Researcher: The target is a DUF3108 domain-containing protein from Bacteroidota, possibly a single domain of it.

Target sequence: MKWLIIPLLIFPFMLSAQKEIKLKRRYLAKYEGTVPAYSMGSALEVVDVEETPITVTIGKRFIYTTIGDRKLQGTYKVMFEADKYYLLDATMTGQMVNERILVYKRGKRIARDGMYPQPLADLKKTRRRK

Starting nanobody, numbered sequentially: QVQLQESGGGLVQPGGSLRLSCSASGSGFKYFNVGWYRQALGKQRELVANITSGGSTSYIDSVKGRFTISRDNAKNMVYLQMNSLKPEDTAVYFCNADLLGLRREGDEANYWGQGTQVTVSS

Predicted complex (target, then binder):
């Protein structure tokens, strides 16, 4: 009578850290544009927000945003890469909800979807000095 | 690159049902808002139903209670169940995937399928 010995395989299935998608160096830049004007509030009180200058500086790990006089900073991750763009998810200091940013591979431009109710802003890469 | 392919169109009698499917290829499907649009002969394309990346749905008034949009992110699928079909529902139905709610034709992050014909015999 022969017993079948089933070896206990300890699979070191290290969940291979899924390779993080990195934003290529050419897209690490300062971008500028405007946040379009919009209205917010309730039926009792409507607040109009004027068109506001915005800059977004995308670094290797960090992201810096100015909206008018406000300065924000945070980190980002590349959520996925498509043929013609990257999708970024930006965690900004002091915001409970992350921002989404499309980085287009052509046209030196990004689209930023900020914290509700801010409308989507289109920004263009600034010329670097030197 | 995301590519969309519709299926499930066809000829059906008034009062009948069809289920449209939109299959997406490519990565990142769960981040897209997906809508069903229709275009009848000689008319402009109109939104029929939308489902956000978060699962929230909306419909135009003429299809509320008759059409149901749903998604399966694991299979990269969006469905439109169409019940109580009327001759007025006759159209080519298009699936649209839209990132960030841009809804801008020609945008690199806005994708359209080729369409599927739905014909409700009068």
């Amino acid at each position: 009578m022969k017993w079948l010995i089933i070896p206990l395989l300890i699979f070191p299935f290290m969940l291979s850290a899924q390779k993080e998608i990195k934003l290529k160096r050419r897209y690490l830049a300062k971008y500028e544009g405007t946040v379009p004007a919009y209205s917010m509030g309730s039926a009792l009180e409507v607040v109009d927000v004027e068109e506001t200058p915005i800059t977004v500086t995308i670094g290797k790990r960090f992201i810096y945003t100015t909206i008018g006089d406000r300065k924000l900073q945070g980190t980002y991750k590349v959520m996925f890469e498509a043929d013609k763009y990257y999708l970024l998810d930006a965690t900004m200091t002091g915001q409970m909800v992350n921002e989404r940013i499309l980085v287009y591979k052509r046209g030196k431009r990004i689209a930023r979807d900020g914290m509700y109710p801010q409308p989507l802003a289109d920004l263009k890469k600034t010329r670097r000095r030197k | 690159q995301v590519q969309l392919q519709e299926s499930g169109g066809g000829l059906v009698q008034p009062g009948g049902s069809l289920r449209l499917s939109c299959s997406a290829s490519g990565s990142g499907f769960k981040y897209f808002n997906v809508g069903w649009y229709r275009q009848a002969l000689g008319k402009q394309r109109e939104l029929v139903a939308n489902i956000t990346s978060g699962g929230s749905t909306s419909y135009i008034d003429s299809v509320k209670g008759r059409f149901t949009i749903s998604r399966d992110n694991a299979k990269n699928m969006v469905y439109l169940q169409m019940n109580s079909l009327k001759p007025e529902d006759t159209a080519v139905y298009f699936c649209n995937a839209d990132l960030l709610g841009l809804r801008r034709e020609g945008d690199e992050a806005n994708y359209w399928g080729q369409g599927t014909q739905v014909t409700v015999s009068s």

Modeller: All structures and binding outcomes here are computer predictions, not measurements.

Researcher: What does E108P do in the binder's CDR3?

Modeller: It is predicted to strengthen binding and is kept. Proline preserves the packing against target Lys84 and Tyr104 but gives up glutamate's salt bridge to target Arg109, which now lies near binder Arg104. Loop stiffening may outweigh that electrostatic cost.

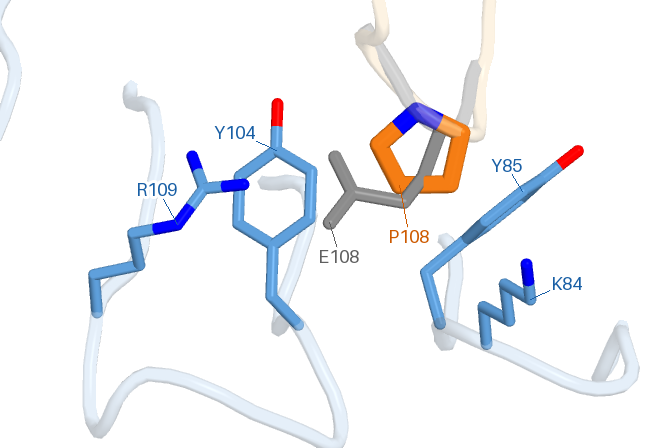
E108P beside target Lys84, Tyr104 and Arg109, with the old side chain gray, the new orange and target residues blue. In every panel, a dashed line is a polar contact in that particular model; the discussion ignores those that don't recur across predictions.

Researcher: How about S53Y in CDR2 with L99M in CDR3?

Modeller: The calculation favors the pair, and both carry forward. Tyrosine reaches target Arg100, where serine had no steady contact. Flexible methionine keeps leucine's contacts with target Phe80, Tyr85 and Leu102 and adds Leu87. The backbones of binder Met99 and Tyr31 now hydrogen-bond to Arg100, though binder Phe32 leaves Phe80. Either change could be responsible.

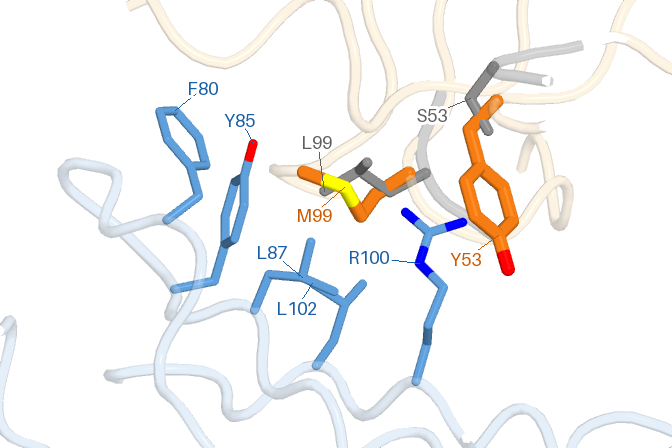
L99M and S53Y with target Phe80, Tyr85, Leu87, Arg100 and Leu102.

Researcher: And Y53S, G54D and M99L?

Modeller: This is expected to be a weaker binder than the best design so far. The two reversions undo the previous round's contacts, which probably explains it. Binder Asp54 finds no lasting partner.

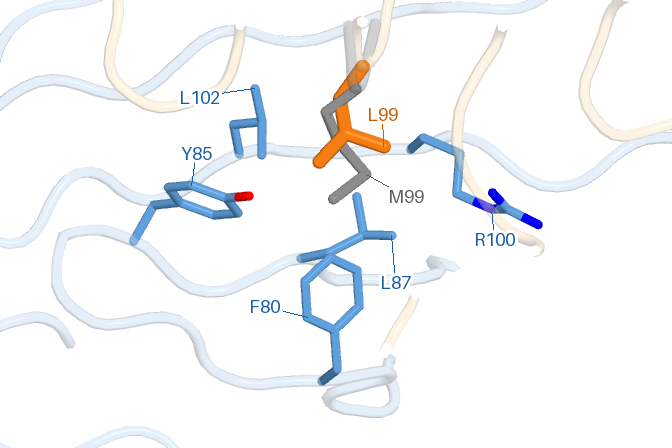
M99L with target Phe80, Tyr85, Leu87, Arg100 and Leu102.

Researcher: What happens with L100V and Y111F in CDR3?

Modeller: They are strongly disfavored, with no reliable binding pose. Binder Leu100 lay against target Arg100, Leu102, Ala111, Asp113 and Leu120, and valine is shorter. Phenylalanine lacks the hydroxyl that binder Tyr111 offered target Tyr85. This round cannot separate the two effects.

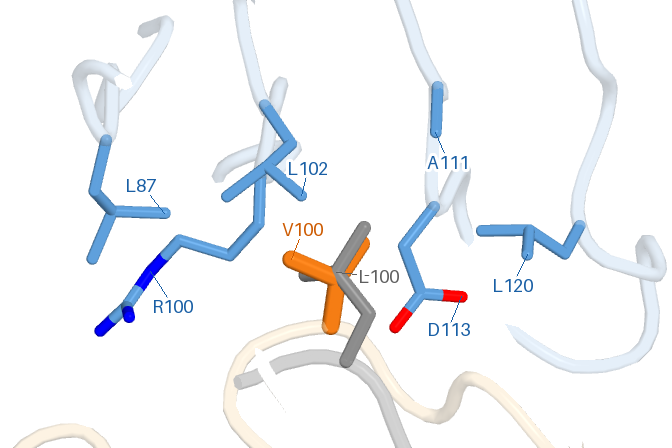
L100V with target Arg100, Leu102, Ala111, Asp113 and Leu120.

Researcher: What about Y53F, L102V and R104K?

Modeller: Together they are predicted to weaken binding. Binder Phe53 still rests on target Arg100, and Lys104 preserves the salt bridge to target Asp122. Valine only grazes target Leu120, where leucine packed, so shorter reach is one possible cause.

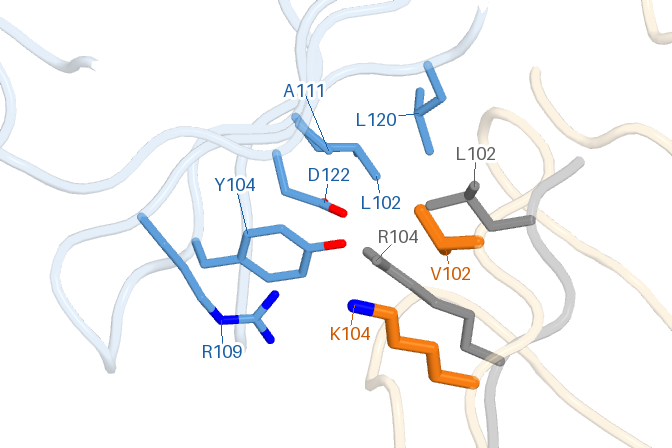
R104K and L102V with target Arg109, Leu120 and Asp122.

Researcher: How do L102W and A109I fare?

Modeller: They are predicted to be highly deleterious, leaving the complex unresolved. Binder Ala109 sat against target Tyr85 and Leu102, and binder Leu102 against target Leu120. Both replacements are bulkier, so crowding is plausible.

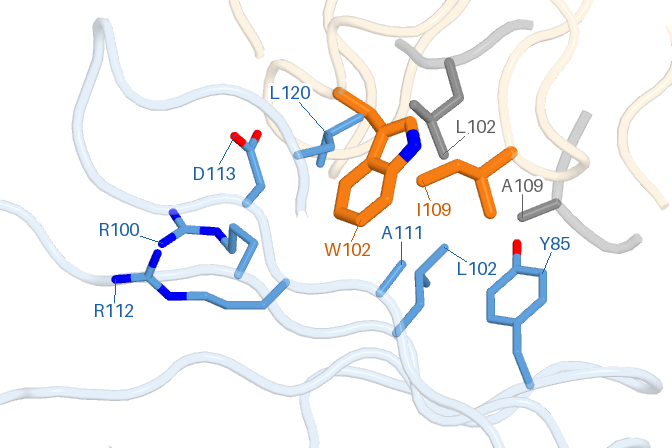
A109I and L102W with target Tyr85, Leu102 and Leu120.

Researcher: Suppose the changes are Y31F in CDR1, D107A and Y111V?

Modeller: Expect a much weaker binder, without a dependable pose. Each removes a hydrogen-bonding group: binder Tyr31 bonded to the backbone of target Met79, Asp107 to target Tyr104, and Tyr111 to target Tyr85. Any of these losses could matter.

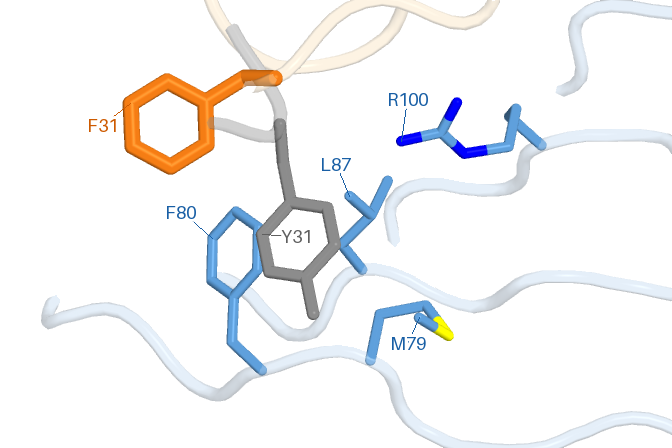
Y31F with target Met79, Phe80, Leu87 and Arg100.

Researcher: What do Y53S, M99P and P108D give?

Modeller: The calculation heavily disfavors them. Binder Ser53 hydrogen-bonds to target Arg100 and binder Arg103 pairs with target Asp113, but packing thins. Pro99 misses target Phe80, Asp108 only brushes target Lys84 and Tyr104, and binder Tyr31, Leu100 and Leu102 each lose a contact. New polar bonds apparently cannot compensate.

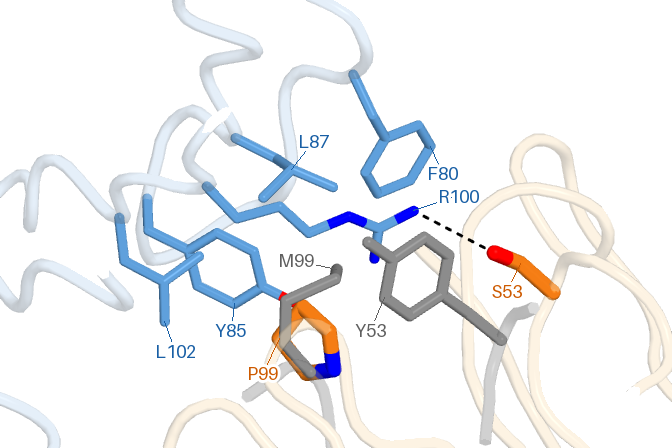
M99P and Y53S with target Phe80, Tyr85, Leu87 and Arg100.

Researcher: And S27D, Y31R and D107R?

Modeller: Binding is predicted to weaken sharply, and no trustworthy pose emerges. Binder Ser27 merely skimmed target Phe80, but Tyr31 covered Met79, Phe80 and Leu87, a hydrophobic patch probably ill suited to charge. Arginine at binder 107 also replaces the aspartate that bonded to target Tyr104.

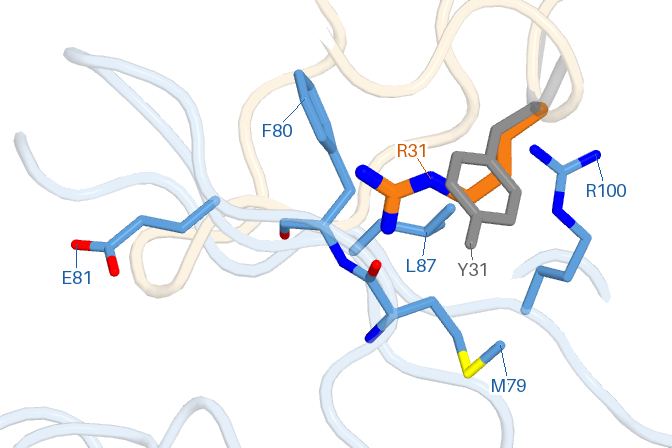
Y31R laid onto the earlier design's pose, with target Met79, Phe80, Leu87 and Arg100.

Researcher: What of Y31D with Y111L?

Modeller: That pair is strongly disfavored. Binder Asp31 gains a salt bridge to target Arg100 and still touches Phe80 and Leu87, but loses Met79. Leucine at binder 111 drops the bond to target Tyr85. The new charge pair seems a poor trade for the two tyrosines.

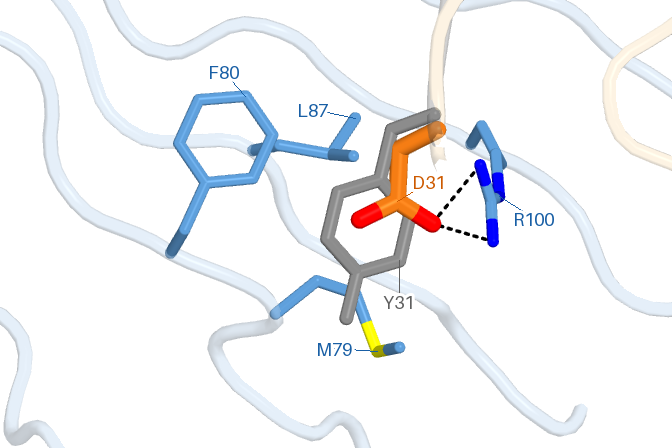
Y31D with target Met79, Phe80, Leu87 and Arg100.

Researcher: How does Y31R do alongside Y53K?

Modeller: A far weaker binder is expected, with no convincing placement on the target. Both binder tyrosines contacted target Arg100, so positive charges there may repel it, besides removing aromatic packing.

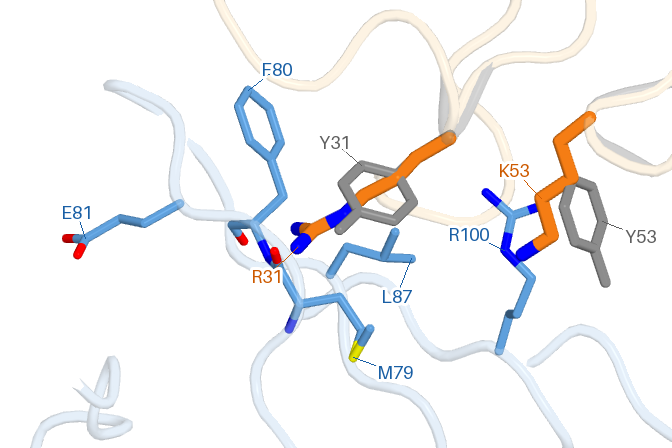
Y31R and Y53K laid onto the earlier design's pose, with target Phe80, Leu87 and Arg100.

Researcher: What about S27G and V34F in CDR1, with R103V in CDR3?

Modeller: These are predicted to be beneficial, and all three join the best design so far. The contacts don't explain why: binder 27 skims target Phe80 as before, and 34 and 103 have no steady target contact in either form.

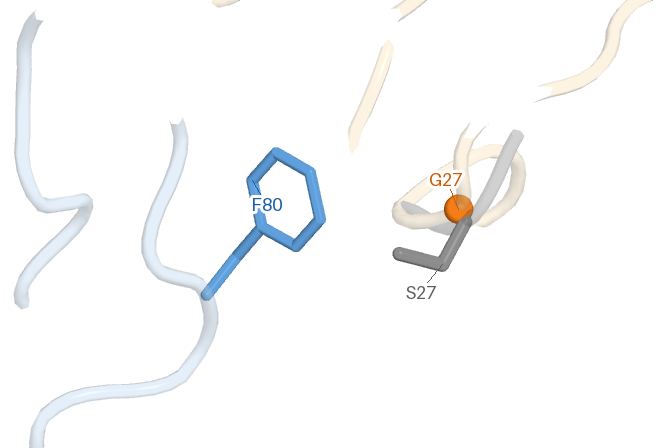
S27G with target Phe80.

Researcher: And D98S with G101A in CDR3?

Modeller: The calculation favors them, so both stay. The backbone of binder Ala101 hydrogen-bonds to target Asp113, which glycine's did not, while residue 98 stays off the target. Binder Leu100 loses target Ala111, and binder Leu102 loses target Leu120. Alanine may steady the loop, but its effect isn't isolated.

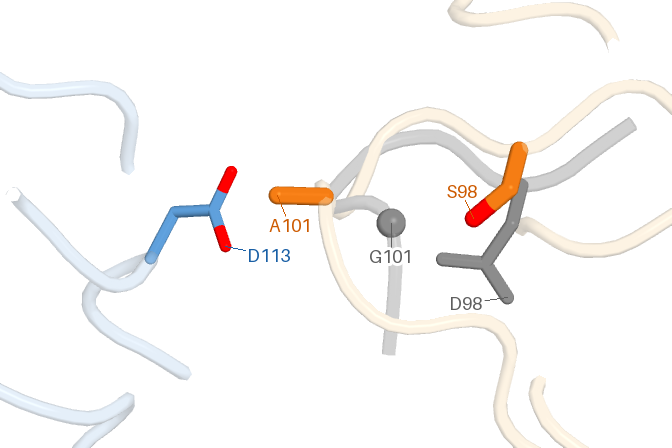
G101A and D98S with target Asp113.

Researcher: What comes of Y53G and L100F?

Modeller: They are predicted to be deleterious. Phenylalanine keeps leucine's contacts and reaches target Ala111, but glycine abandons target Arg100. Hydrogen bonds from binder Ala101 to target Asp113 and from binder Arg104 to target Tyr104 also vanish, perhaps because the larger ring shifts the loop.

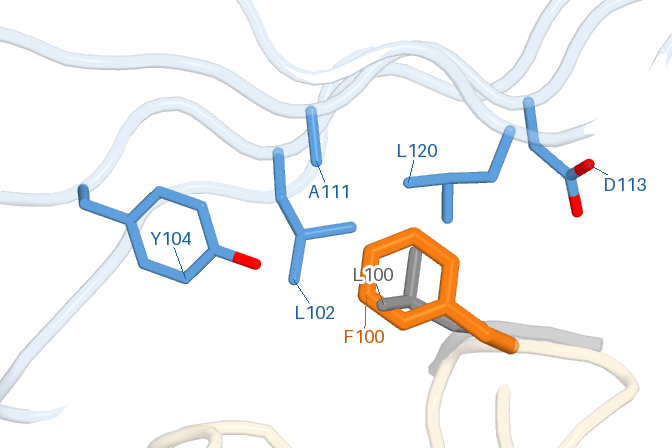
L100F with target Leu102, Ala111, Asp113 and Leu120.

Researcher: How about Y31F with S56G in CDR2?

Modeller: The pair is predicted to be neutral and isn't adopted. Phenylalanine matches tyrosine's packing on target Met79, Phe80 and Leu87 and its backbone bond to Arg100, while binder 56 has no steady contact. The hydroxyl looks dispensable here, which points to D107A or Y111V in round seven, although the background differs.

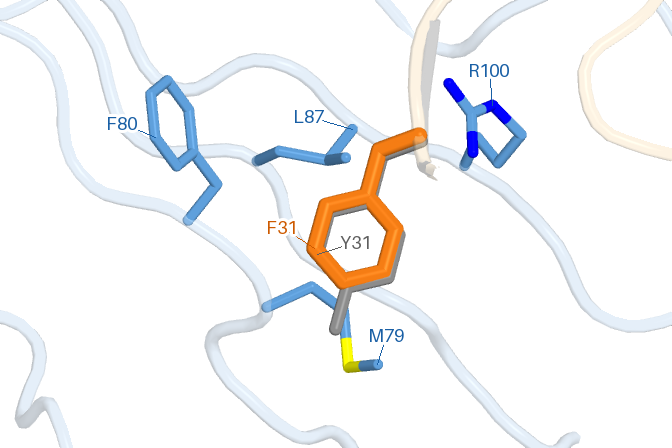
Y31F with target Met79, Phe80, Leu87 and Arg100.

Researcher: And Y53V with L100V?

Modeller: These are predicted to weaken binding. Binder Val53 hardly reaches target Arg100, whereas Val100 still meets target Leu102, Asp113 and Leu120. Since the pose survives L100V here, Y111F becomes the likelier problem in round four, again on a different background.

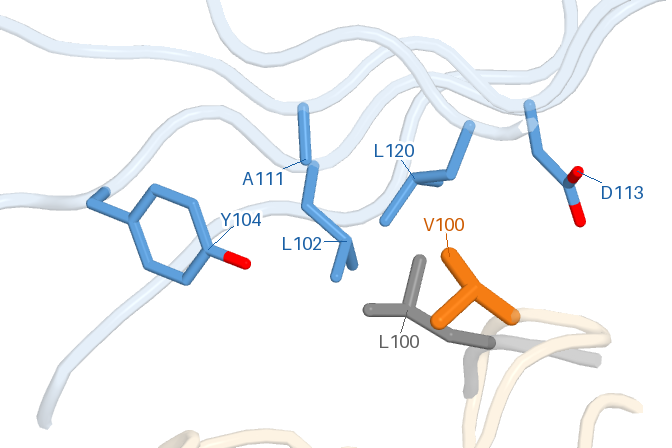
L100V with target Leu102, Asp113 and Leu120.

Researcher: Which design is best overall?

Modeller: The one from round thirteen, carrying S27G, V34F, S53Y, D98S, L99M, G101A, R103V and E108P. It is expected to be a much stronger binder than the start, with a confidently modelled interface.

Final sequence: QVQLQESGGGLVQPGGSLRLSCSASGGGFKYFNFGWYRQALGKQRELVANITYGGSTSYIDSVKGRFTISRDNAKNMVYLQMNSLKPEDTAVYFCNASMLALVREGDPANYWGQGTQVTVSS

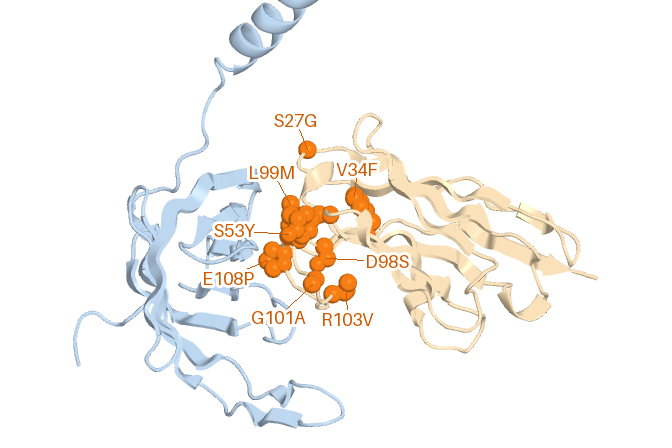
The final complex, with the target pale blue, the binder pale orange and side chains that differ from the start as orange spheres.

Researcher: What does this target want from a binder?

Modeller: The predictions favor hydrophobic coverage of its strands: an aromatic ring at binder 31 over target Met79, Phe80 and Leu87, methionine at 99 across Phe80, Tyr85, Leu87 and Leu102, and leucine at 100 beside Leu102 and Leu120. They also favor tyrosine at binder 53 against target Arg100, proline at 108 against Lys84 and Tyr104, and a small alanine at 109.

The favored polar links join binder Tyr111 to target Tyr85, Asp107 to Tyr104, Arg104 to Asp122, and the Ala101 backbone to Asp113. The calculations argue against charge at binder 31, shrinking 53, adding bulk at 102 and 109 together, and replacing Asp107 or Tyr111. Only E108P appears alone, so the other preferences are inferred from combinations.